Client: The target is an ArsR family transcriptional regulator from a Candidatus Woesearchaeota archaeon. Where does my antibody Fv sit on it?

Target: MPVKRKYAELRRLLLENFSKGQKTVNQAATETGINWRTVDNHIIYLAGKGYLKEVFVSRYVKIYEITERGRTALAGGGV

Starting Fv: VH: EVQLVESGGGLVQPGGSLRLSCAASGFTISLDYISWVRQAPGKGLEWVSVIYFKGETNYADSVKGRFTISRHNSKNTLYLQMNSLRAEDTAVYYCARNLLSDRVWGQGTTVTVSS VL: DIVMTQSPSFLSASVGDRVTITCRASQGINVLVAWYQQKPGKAPKLLIYAASILKSGVPSRFSGSGSGTEFTLTISSLQPEDFATYYCQQNGFSPPWTFGQGTKLEIK

This is the structural model for those sequences.
């Protein structure tokens, strides 16, 4: 239970952060105060659920943008 | 498809007030973040204000304290309340959906601030 | 605030020409730049986002490049419908999302 609740809290924080505009993984980490590696892992989950989409990917930079499905999930209280 | 239609522009005296509307269709404005952007005659584009999904707002310094962005969710409509209007606020005002990959603009509504 | 500086402010060119418009950001913005086309009396139209990604439906003669502080929009072979004003905009994660001053592209 504690680990599951913590992951849900982090995912919601990240999705709320992306709801204010597209950004890199590093920018999301800086803004939320969450460790970069943890952010990257949760972004994989959020993208897999269709809540984020990749708008640019290179060797060094990944930029994501929230989807309508992501905004709907955020409004509904579940992530 | 996604559409934004601005209205409420007109002629107003300096110091006056005006409320702009932006009616959205094809998406739910309460689930998105939308900006007002303006363009003075013969000039470039200037971002004015944004309202985010959770209701947080931000403003350009040139309009802080005078303009208020808001929305009415059941009407799917965005508003810009403009108070203490100045000549330099004369512009075409656009509302714009802020998605990077699919940014959509309204047609604009004209505000003229003149004696 | 991030200042976006476009050059040139005016450009005179002929149909078939290759033109390049440059936009410089006052600080690093990664690839978070959009390019717009605007014709008189119309709203701006998105051409390119993330510095280099062409918006669906935009002709392939338009291309964008750059990262960090310097960005370019290129039109490889001008068409009559391309005579317009062009703007860059920085799309950083927080406002204000500032525009360049514009480049008016006129027929020679």
């Amino acid at each position: 239970m504690p680990v599951k609740r913590k992951y849900a809290e982090l995912r919601r924080l990240l999705l709320e952060n992306f709801s204010k505009g597209q950004k890199t993984v590093n920018q999301a980490a800086t803004e939320t105060g969450i460790n970069w590696r943890t952010v990257d892992n949760h972004i994989i989950y959020l993208a897999g659920k269709g809540y984020l989409k990749e708008v640019f990917v290179s060797r060094y930079v990944k930029i994501y943008e929230i989807t309508e499905r992501g905004r709907t999930a955020l409004a509904g209280g579940g992530v | 498809e996604v559409q934004l239609v601005e209205s409420g522009g007109g002629l107003v005296q300096p110091g006056g007030s005006l409320r702009l509307s932006c009616a959205a269709s094809g998406f739910t404005i309460s689930l998105d973040y939308i900006s007002w952007v303006r363009q003075a005659p013969g000039k470039g584009l200037e971002w004015v204000s944004v309202i985010y999904f959770k209701g947080e707002t931000n403003y350009a310094d040139s309009v802080k304290g005078r303009f208020t962005i808001s929305r009415h969710n059941s009407k799917n409509t965005l508003y810009l309340q403009m108070n203490s209007l100045r000549a330099e606020d004369t512009a075409v005002y656009y509302c714009a959906r802020n998605l990077l990959s699919d940014r959509v603009w309204g047609q604009g509504t004209t505000v003229t601030v003149s004696s | 605030d991030i200042v976006m500086t476009q050059s040139p402010s005016f450009l005179s060119a002929s149909v078939g020409d290759r033109v390049t418009i440059t936009c410089r950001a006052s600080q690093g913005i990664n690839v978070l730049v959009a390019w717009y086309q605007q014709k008189p009396g119309k709203a701006p139209k998105l051409l390119i986002y993330a510095a280099s990604i062409l918006k669906s439906g935009v002709p392939s003669r338009f291309s964008g490049s750059g990262s960090g502080t310097e960005f370019t929009l290129t039109i490889s072979s001008l068409q009559p419908e391309d005579f317009a004003t062009y703007y860059c905009q920085q799309n950083g994660f927080s406002p204000p999302w500032t525009f360049g001053q514009g480049t008016k592209l006129e027929i020679k």

Consultant: The site covers target loop G21 to T24, neighboring helices bearing E16, K20, Q27, E68 and R71, and strands bearing F56, I63 and E65. Numbering is sequential along each chain. All structures and binding effects here are computed, with no experimental test behind them. Each step is compared with the template, the best design so far.

Client: What comes of heavy-chain D32->Y and K54->L with light-chain N91->I?

Consultant: Computed binding goes up, and this becomes the template. Heavy-chain Y32 trades a salt bridge to target R71 for packing against it and hydrogen bonds to E68 and R71. Heavy-chain L54 rests against target E16, giving up a salt bridge there but removing a positive charge near R12. Light-chain I91 keeps the backbone hydrogen bond to target Q22. No single substitution can take the credit.

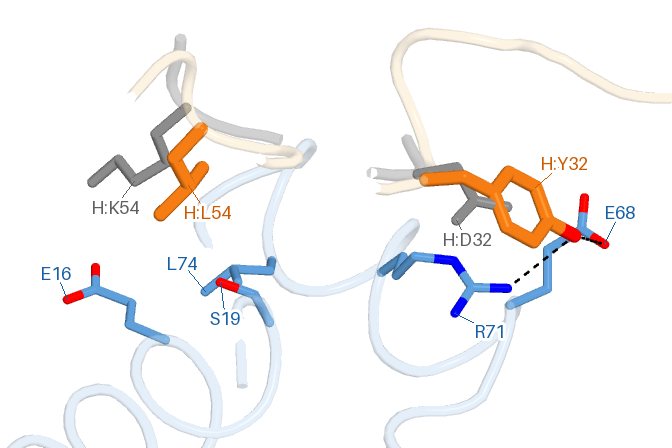
Heavy-chain K54->L and D32->Y near target E16, E68 and R71, with old side chains gray, new ones orange and target residues blue. In every panel, a dashed line is a polar contact in that particular model; the text counts only contacts that most of the models share.

Client: And heavy-chain S101->K?

Consultant: It is expected to hurt, so serine stays. Its hydrogen bond to target E65 disappears, as does one from heavy-chain Y33 to target Q22. The lysine also lies near target K53, which probably repels it.

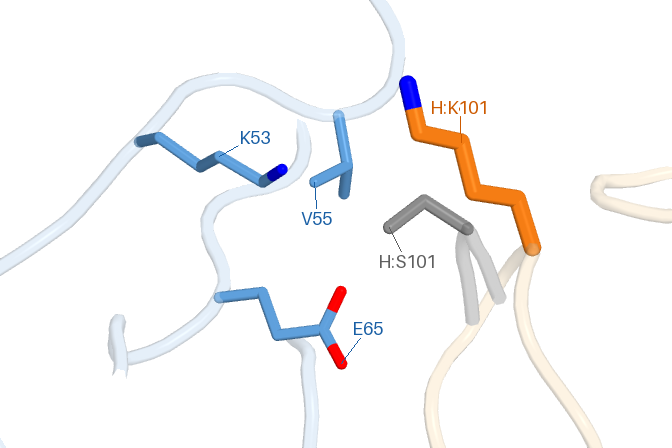
Heavy-chain S101->K near target K53, V55 and E65.

Client: What about heavy-chain L31->H, L54->S and L99->D?

Consultant: This variant is predicted to bind far more weakly and is dropped. The leucines lie against target R71, E16 and E65, respectively. No reliable pose emerges, so the new contacts are unknown, but polar replacements may sacrifice packing, and aspartate could repel E65.

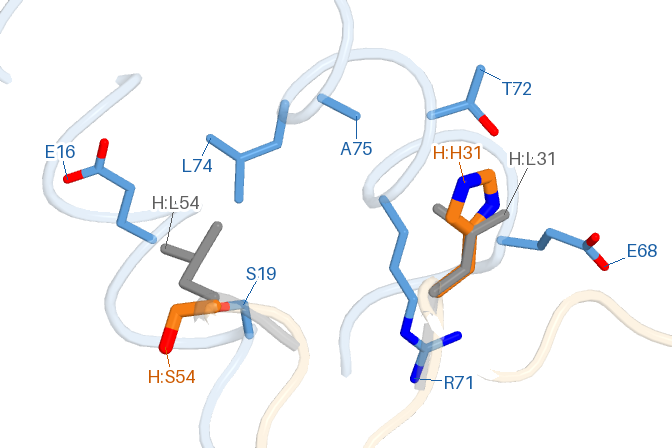
Heavy-chain L31->H and L54->S near target E16, R71 and L74.

Client: How about heavy-chain Y33->T, F53->E and L100->Q with light-chain A50->M?

Consultant: Computed binding falls sharply, and the template stands. There, heavy-chain Y33 covers target K20 and G21, heavy-chain F53 meets target S19, L74 and A75, and heavy-chain L100 touches target Q22 and V55. Light-chain A50 sits against target F56. The variant cannot be placed with confidence, perhaps because so much nonpolar surface goes at once.

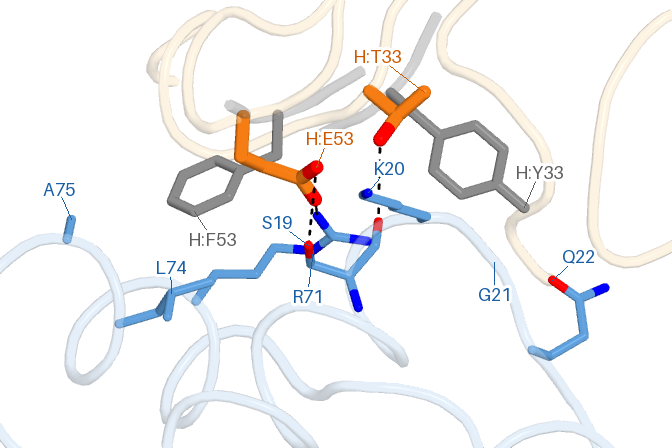
Heavy-chain F53->E and Y33->T near target K20, G21 and L74.

Client: What do heavy-chain Y52->R, L54->I and L99->V do with light-chain V31->M?

Consultant: They are predicted to weaken binding greatly and are not kept. The original side chains contact target K20, E16, E65 and F56, in that order, while the new arrangement is uncertain. Arginine beside the positive K20 is one plausible problem.

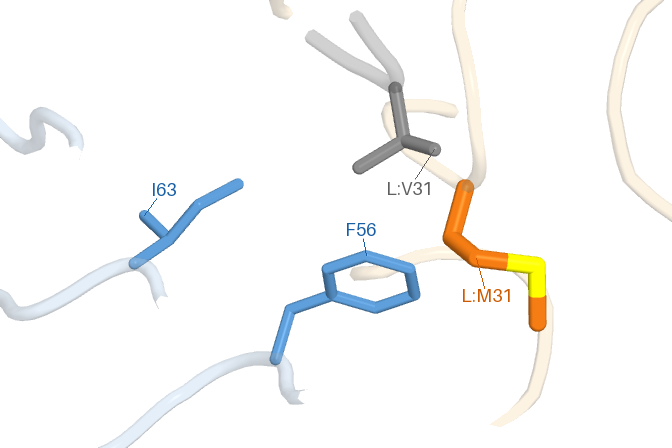
Light-chain V31->M near target F56 and I63.

Client: And heavy-chain Y32->R, Y33->W and E56->L?

Consultant: These are expected to hurt badly, so the template holds. Without a trustworthy pose, I can only infer why. Arginine would face target R71, tryptophan may crowd target K20 and G21, and leucine cannot keep the glutamate's salt bridge to K20.

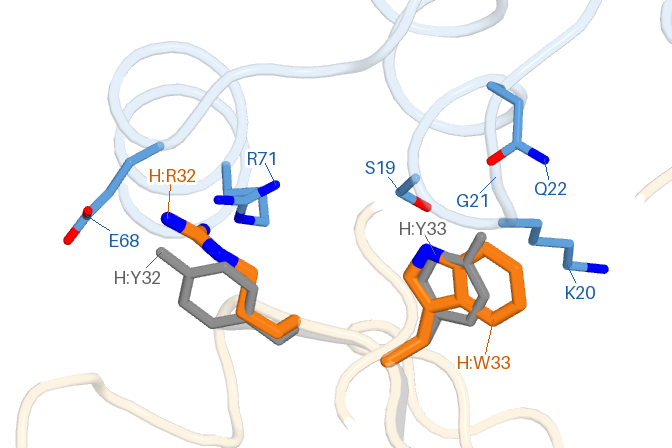
Heavy-chain Y33->W and Y32->R, laid onto the template's pose, near target K20, G21, E68 and R71.

Client: What happens with heavy-chain L99->I, L100->R and S101->D?

Consultant: Computed binding drops steeply, and the set is discarded. In the template, these three engage target E65 through packing, a backbone hydrogen bond and another hydrogen bond. The variant's placement is unresolved, but two new charges may disrupt this stretch, with aspartate facing the acidic E65.

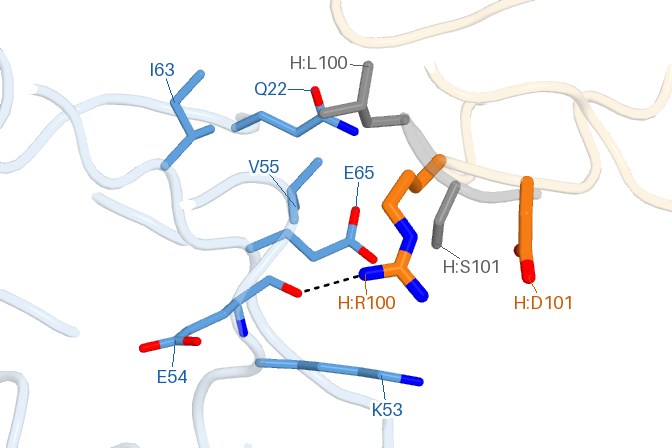
Heavy-chain L100->R and S101->D near target Q22, V55 and E65.

Client: What about heavy-chain F53->I?

Consultant: It is predicted to bind more tightly and becomes the template. Phenylalanine touches target S19, L74 and A75, whereas isoleucine leans on R71, and heavy-chain L54 now reaches target L74. The smaller side chain may let the loop settle better, apparently outweighing hydrogen bonds lost from heavy-chain Y33 and S101 to target Q22 and E65.

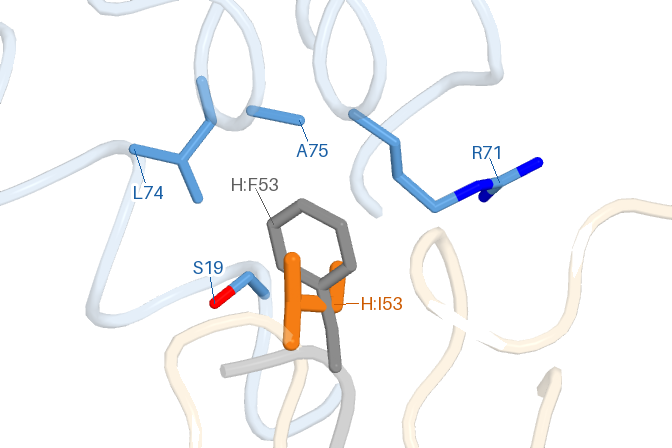
Heavy-chain F53->I near target S19, R71, L74 and A75.

Client: How does a step with heavy-chain Y33->T and S101->R plus light-chain V31->N and L32->I fare?

Consultant: Computed binding goes down, so nothing carries forward. Threonine swaps packing on target K20 and G21 for a hydrogen bond to the S19 backbone. Arginine forms a salt bridge with target E65 but approaches K53. Isoleucine keeps contact with target I63, while asparagine loses F56. Backbone hydrogen bonds from the binder to target E65 and Q22 also vanish, and these losses probably outweigh the gains.

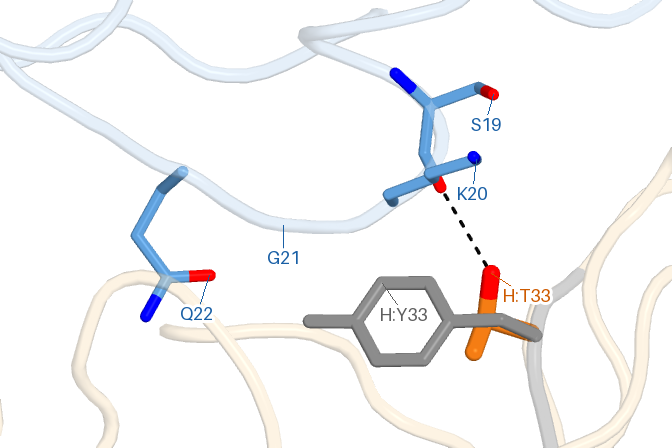
Heavy-chain Y33->T near target S19, K20 and G21.

Client: And heavy-chain Y33->N and Y52->H with light-chain I53->T?

Consultant: They are predicted to weaken binding and are set aside. Asparagine hydrogen-bonds to the backbone of target S19 and K20, histidine still meets K20, and light-chain position 53 stays peripheral. Heavy-chain S101 even gains hydrogen bonds to target K53 and E65. Losing the tyrosine rings may matter, but the contacts do not clearly explain the decline.

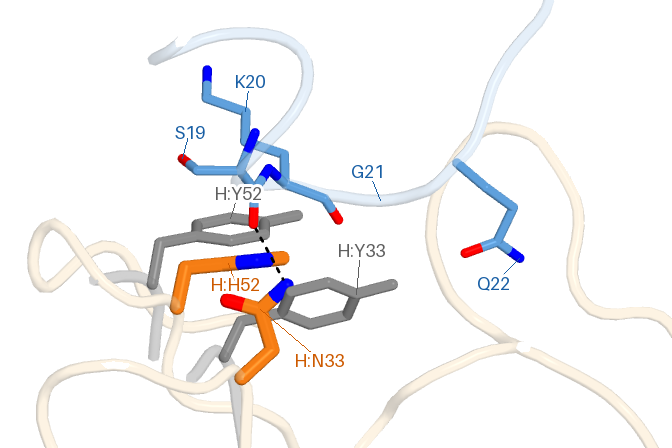
Heavy-chain Y33->N and Y52->H near target S19, K20 and G21.

Client: What of heavy-chain Y33->F, L54->F and L99->Y?

Consultant: Predicted binding is about the same, so the template remains. Both phenylalanines preserve their predecessors' contacts. The new tyrosine reaches beyond target E65 to I66, R71 and the S19 backbone, and heavy-chain S101 gains hydrogen bonds, while heavy-chain L100 leaves target V55. The added contacts bring no evident net benefit.

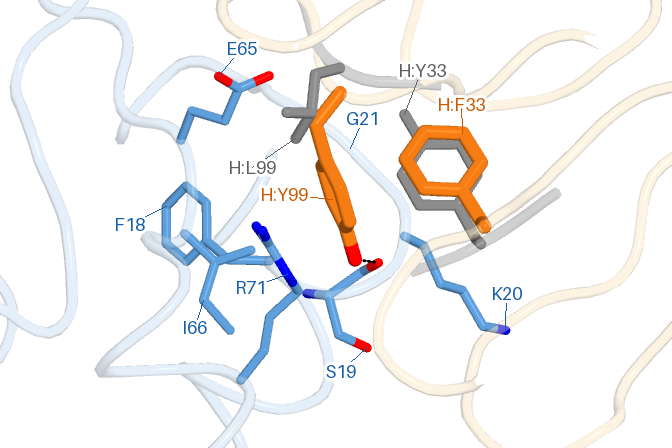
Heavy-chain L99->Y and Y33->F near target S19, K20, E65 and R71.

Client: How about heavy-chain L31->K and L54->I with light-chain F93->P?

Consultant: Expect much weaker binding, and the same template. No dependable pose is available. Lysine would put a positive charge where leucine rests on target R71, and isoleucine might fit target E16 and L74 differently. The phenylalanine only grazes target Q27 and E31, but proline could distort its loop.

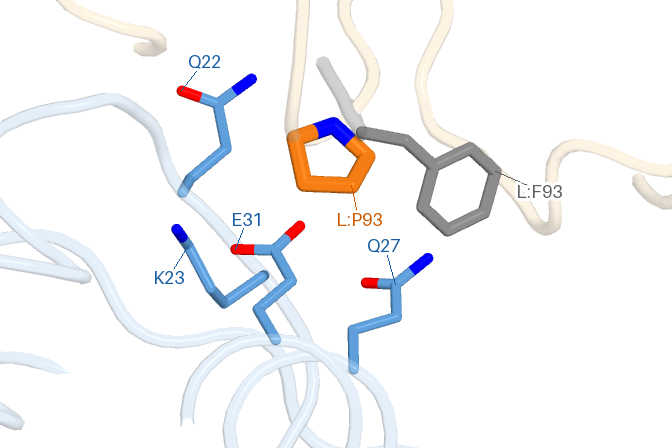
Light-chain F93->P near target K23, Q27 and E31.

Client: And light-chain F93->D alone?

Consultant: Computed binding hardly moves, and the substitution is not adopted in this step. Aspartate makes fuller contact with target Q27 and E31 and also meets K23, but repulsion from E31 may cancel any gain.

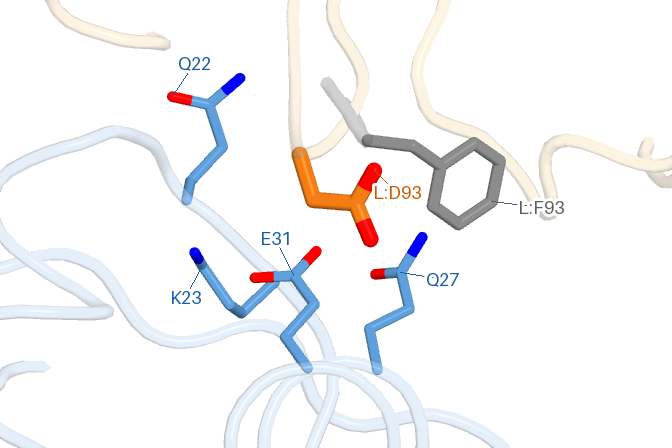
Light-chain F93->D near target K23, Q27 and E31.

Client: What about heavy-chain I53->N with light-chain N30->Y, I53->W and I91->H?

Consultant: The combination is expected to hurt greatly and is rejected. Asparagine exchanges packing on target R71 for a hydrogen bond to S19, and heavy-chain L54 loses target L74. In the light chain, tyrosine gains packing on target T24, V61 and I63, histidine adds a hydrogen bond to target Q22, and tryptophan finds no stable partner. Lost heavy-chain packing may contribute, though the size of the drop is unexplained.

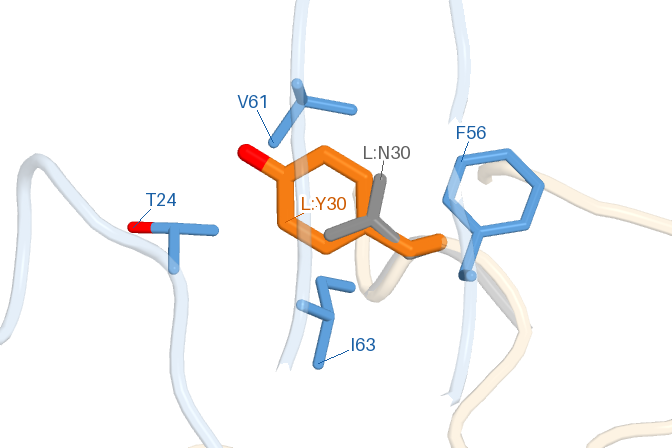
Light-chain N30->Y, with the old binder laid onto the new pose, near target T24, V61 and I63.

Client: And heavy-chain Y33->Q and L99->K with light-chain G92->N and F93->D?

Consultant: Together they are predicted to strengthen binding, giving a new template. Lysine trades packing on target E65 for a salt bridge to E68, and glutamine retains target K20 but releases G21. Asparagine hydrogen-bonds to target Q27, where glycine only skims Q22. Aspartate now forms a salt bridge with target K23 and a backbone hydrogen bond with Q22, though E31 remains close. Since that substitution alone changes little, the gain probably depends on its companions.

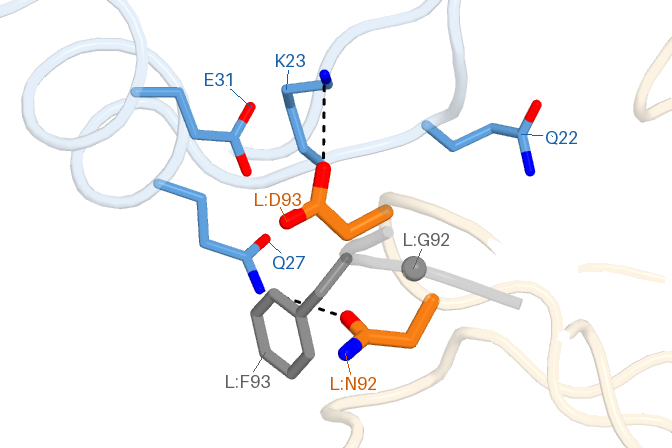
Light-chain F93->D and G92->N near target Q22, K23, Q27 and E31.

Client: Which design is best overall?

Consultant: That template, which is predicted to bind far more tightly than the start, with a confidently modelled interface. It carries heavy-chain D32->Y, Y33->Q, F53->I, K54->L and L99->K, plus light-chain N91->I, G92->N and F93->D.

Its sequence: VH: EVQLVESGGGLVQPGGSLRLSCAASGFTISLYQISWVRQAPGKGLEWVSVIYILGETNYADSVKGRFTISRHNSKNTLYLQMNSLRAEDTAVYYCARNKLSDRVWGQGTTVTVSS VL: DIVMTQSPSFLSASVGDRVTITCRASQGINVLVAWYQQKPGKAPKLLIYAASILKSGVPSRFSGSGSGTEFTLTISSLQPEDFATYYCQQINDSPPWTFGQGTKLEIK

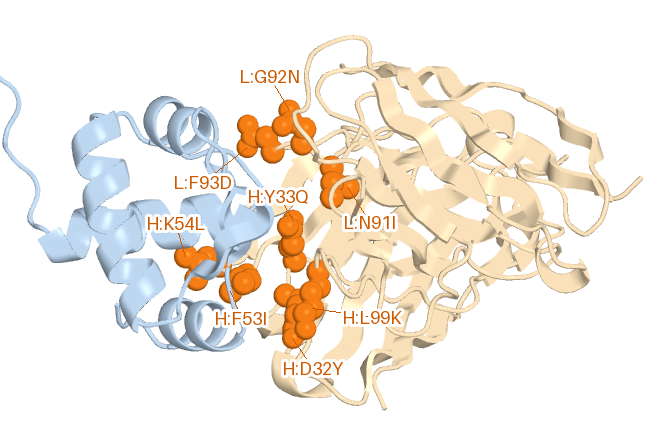
The whole final complex, with the target pale blue, the binder pale orange and side chains that differ from the start as orange spheres.

Client: So what does this target want from a binder?

Consultant: The predictions favor nonpolar packing with well-placed polar partners, though most evidence comes from grouped substitutions. Around target R71 and L74, that means heavy-chain L31, Y32, I53 and a hydrophobic residue at 54, with only I53 showing a benefit in isolation. Heavy-chain Y52 and E56 give target K20 a ring and an opposite charge. Heavy-chain L100 and light-chain V31 and L32 supply aliphatic cover for target V55, F56 and I63, alongside backbone hydrogen bonds from the binder to target E65 and Q22. Heavy-chain K99 and light-chain N92 and D93 complement target E68, Q27 and K23.

The predictions disfavor positive charges facing target K53, and probably R71 or K20, as well as polar replacements at heavy-chain 53 or 100. They also suggest that extra hydrogen bonds cannot be relied on to repay lost packing.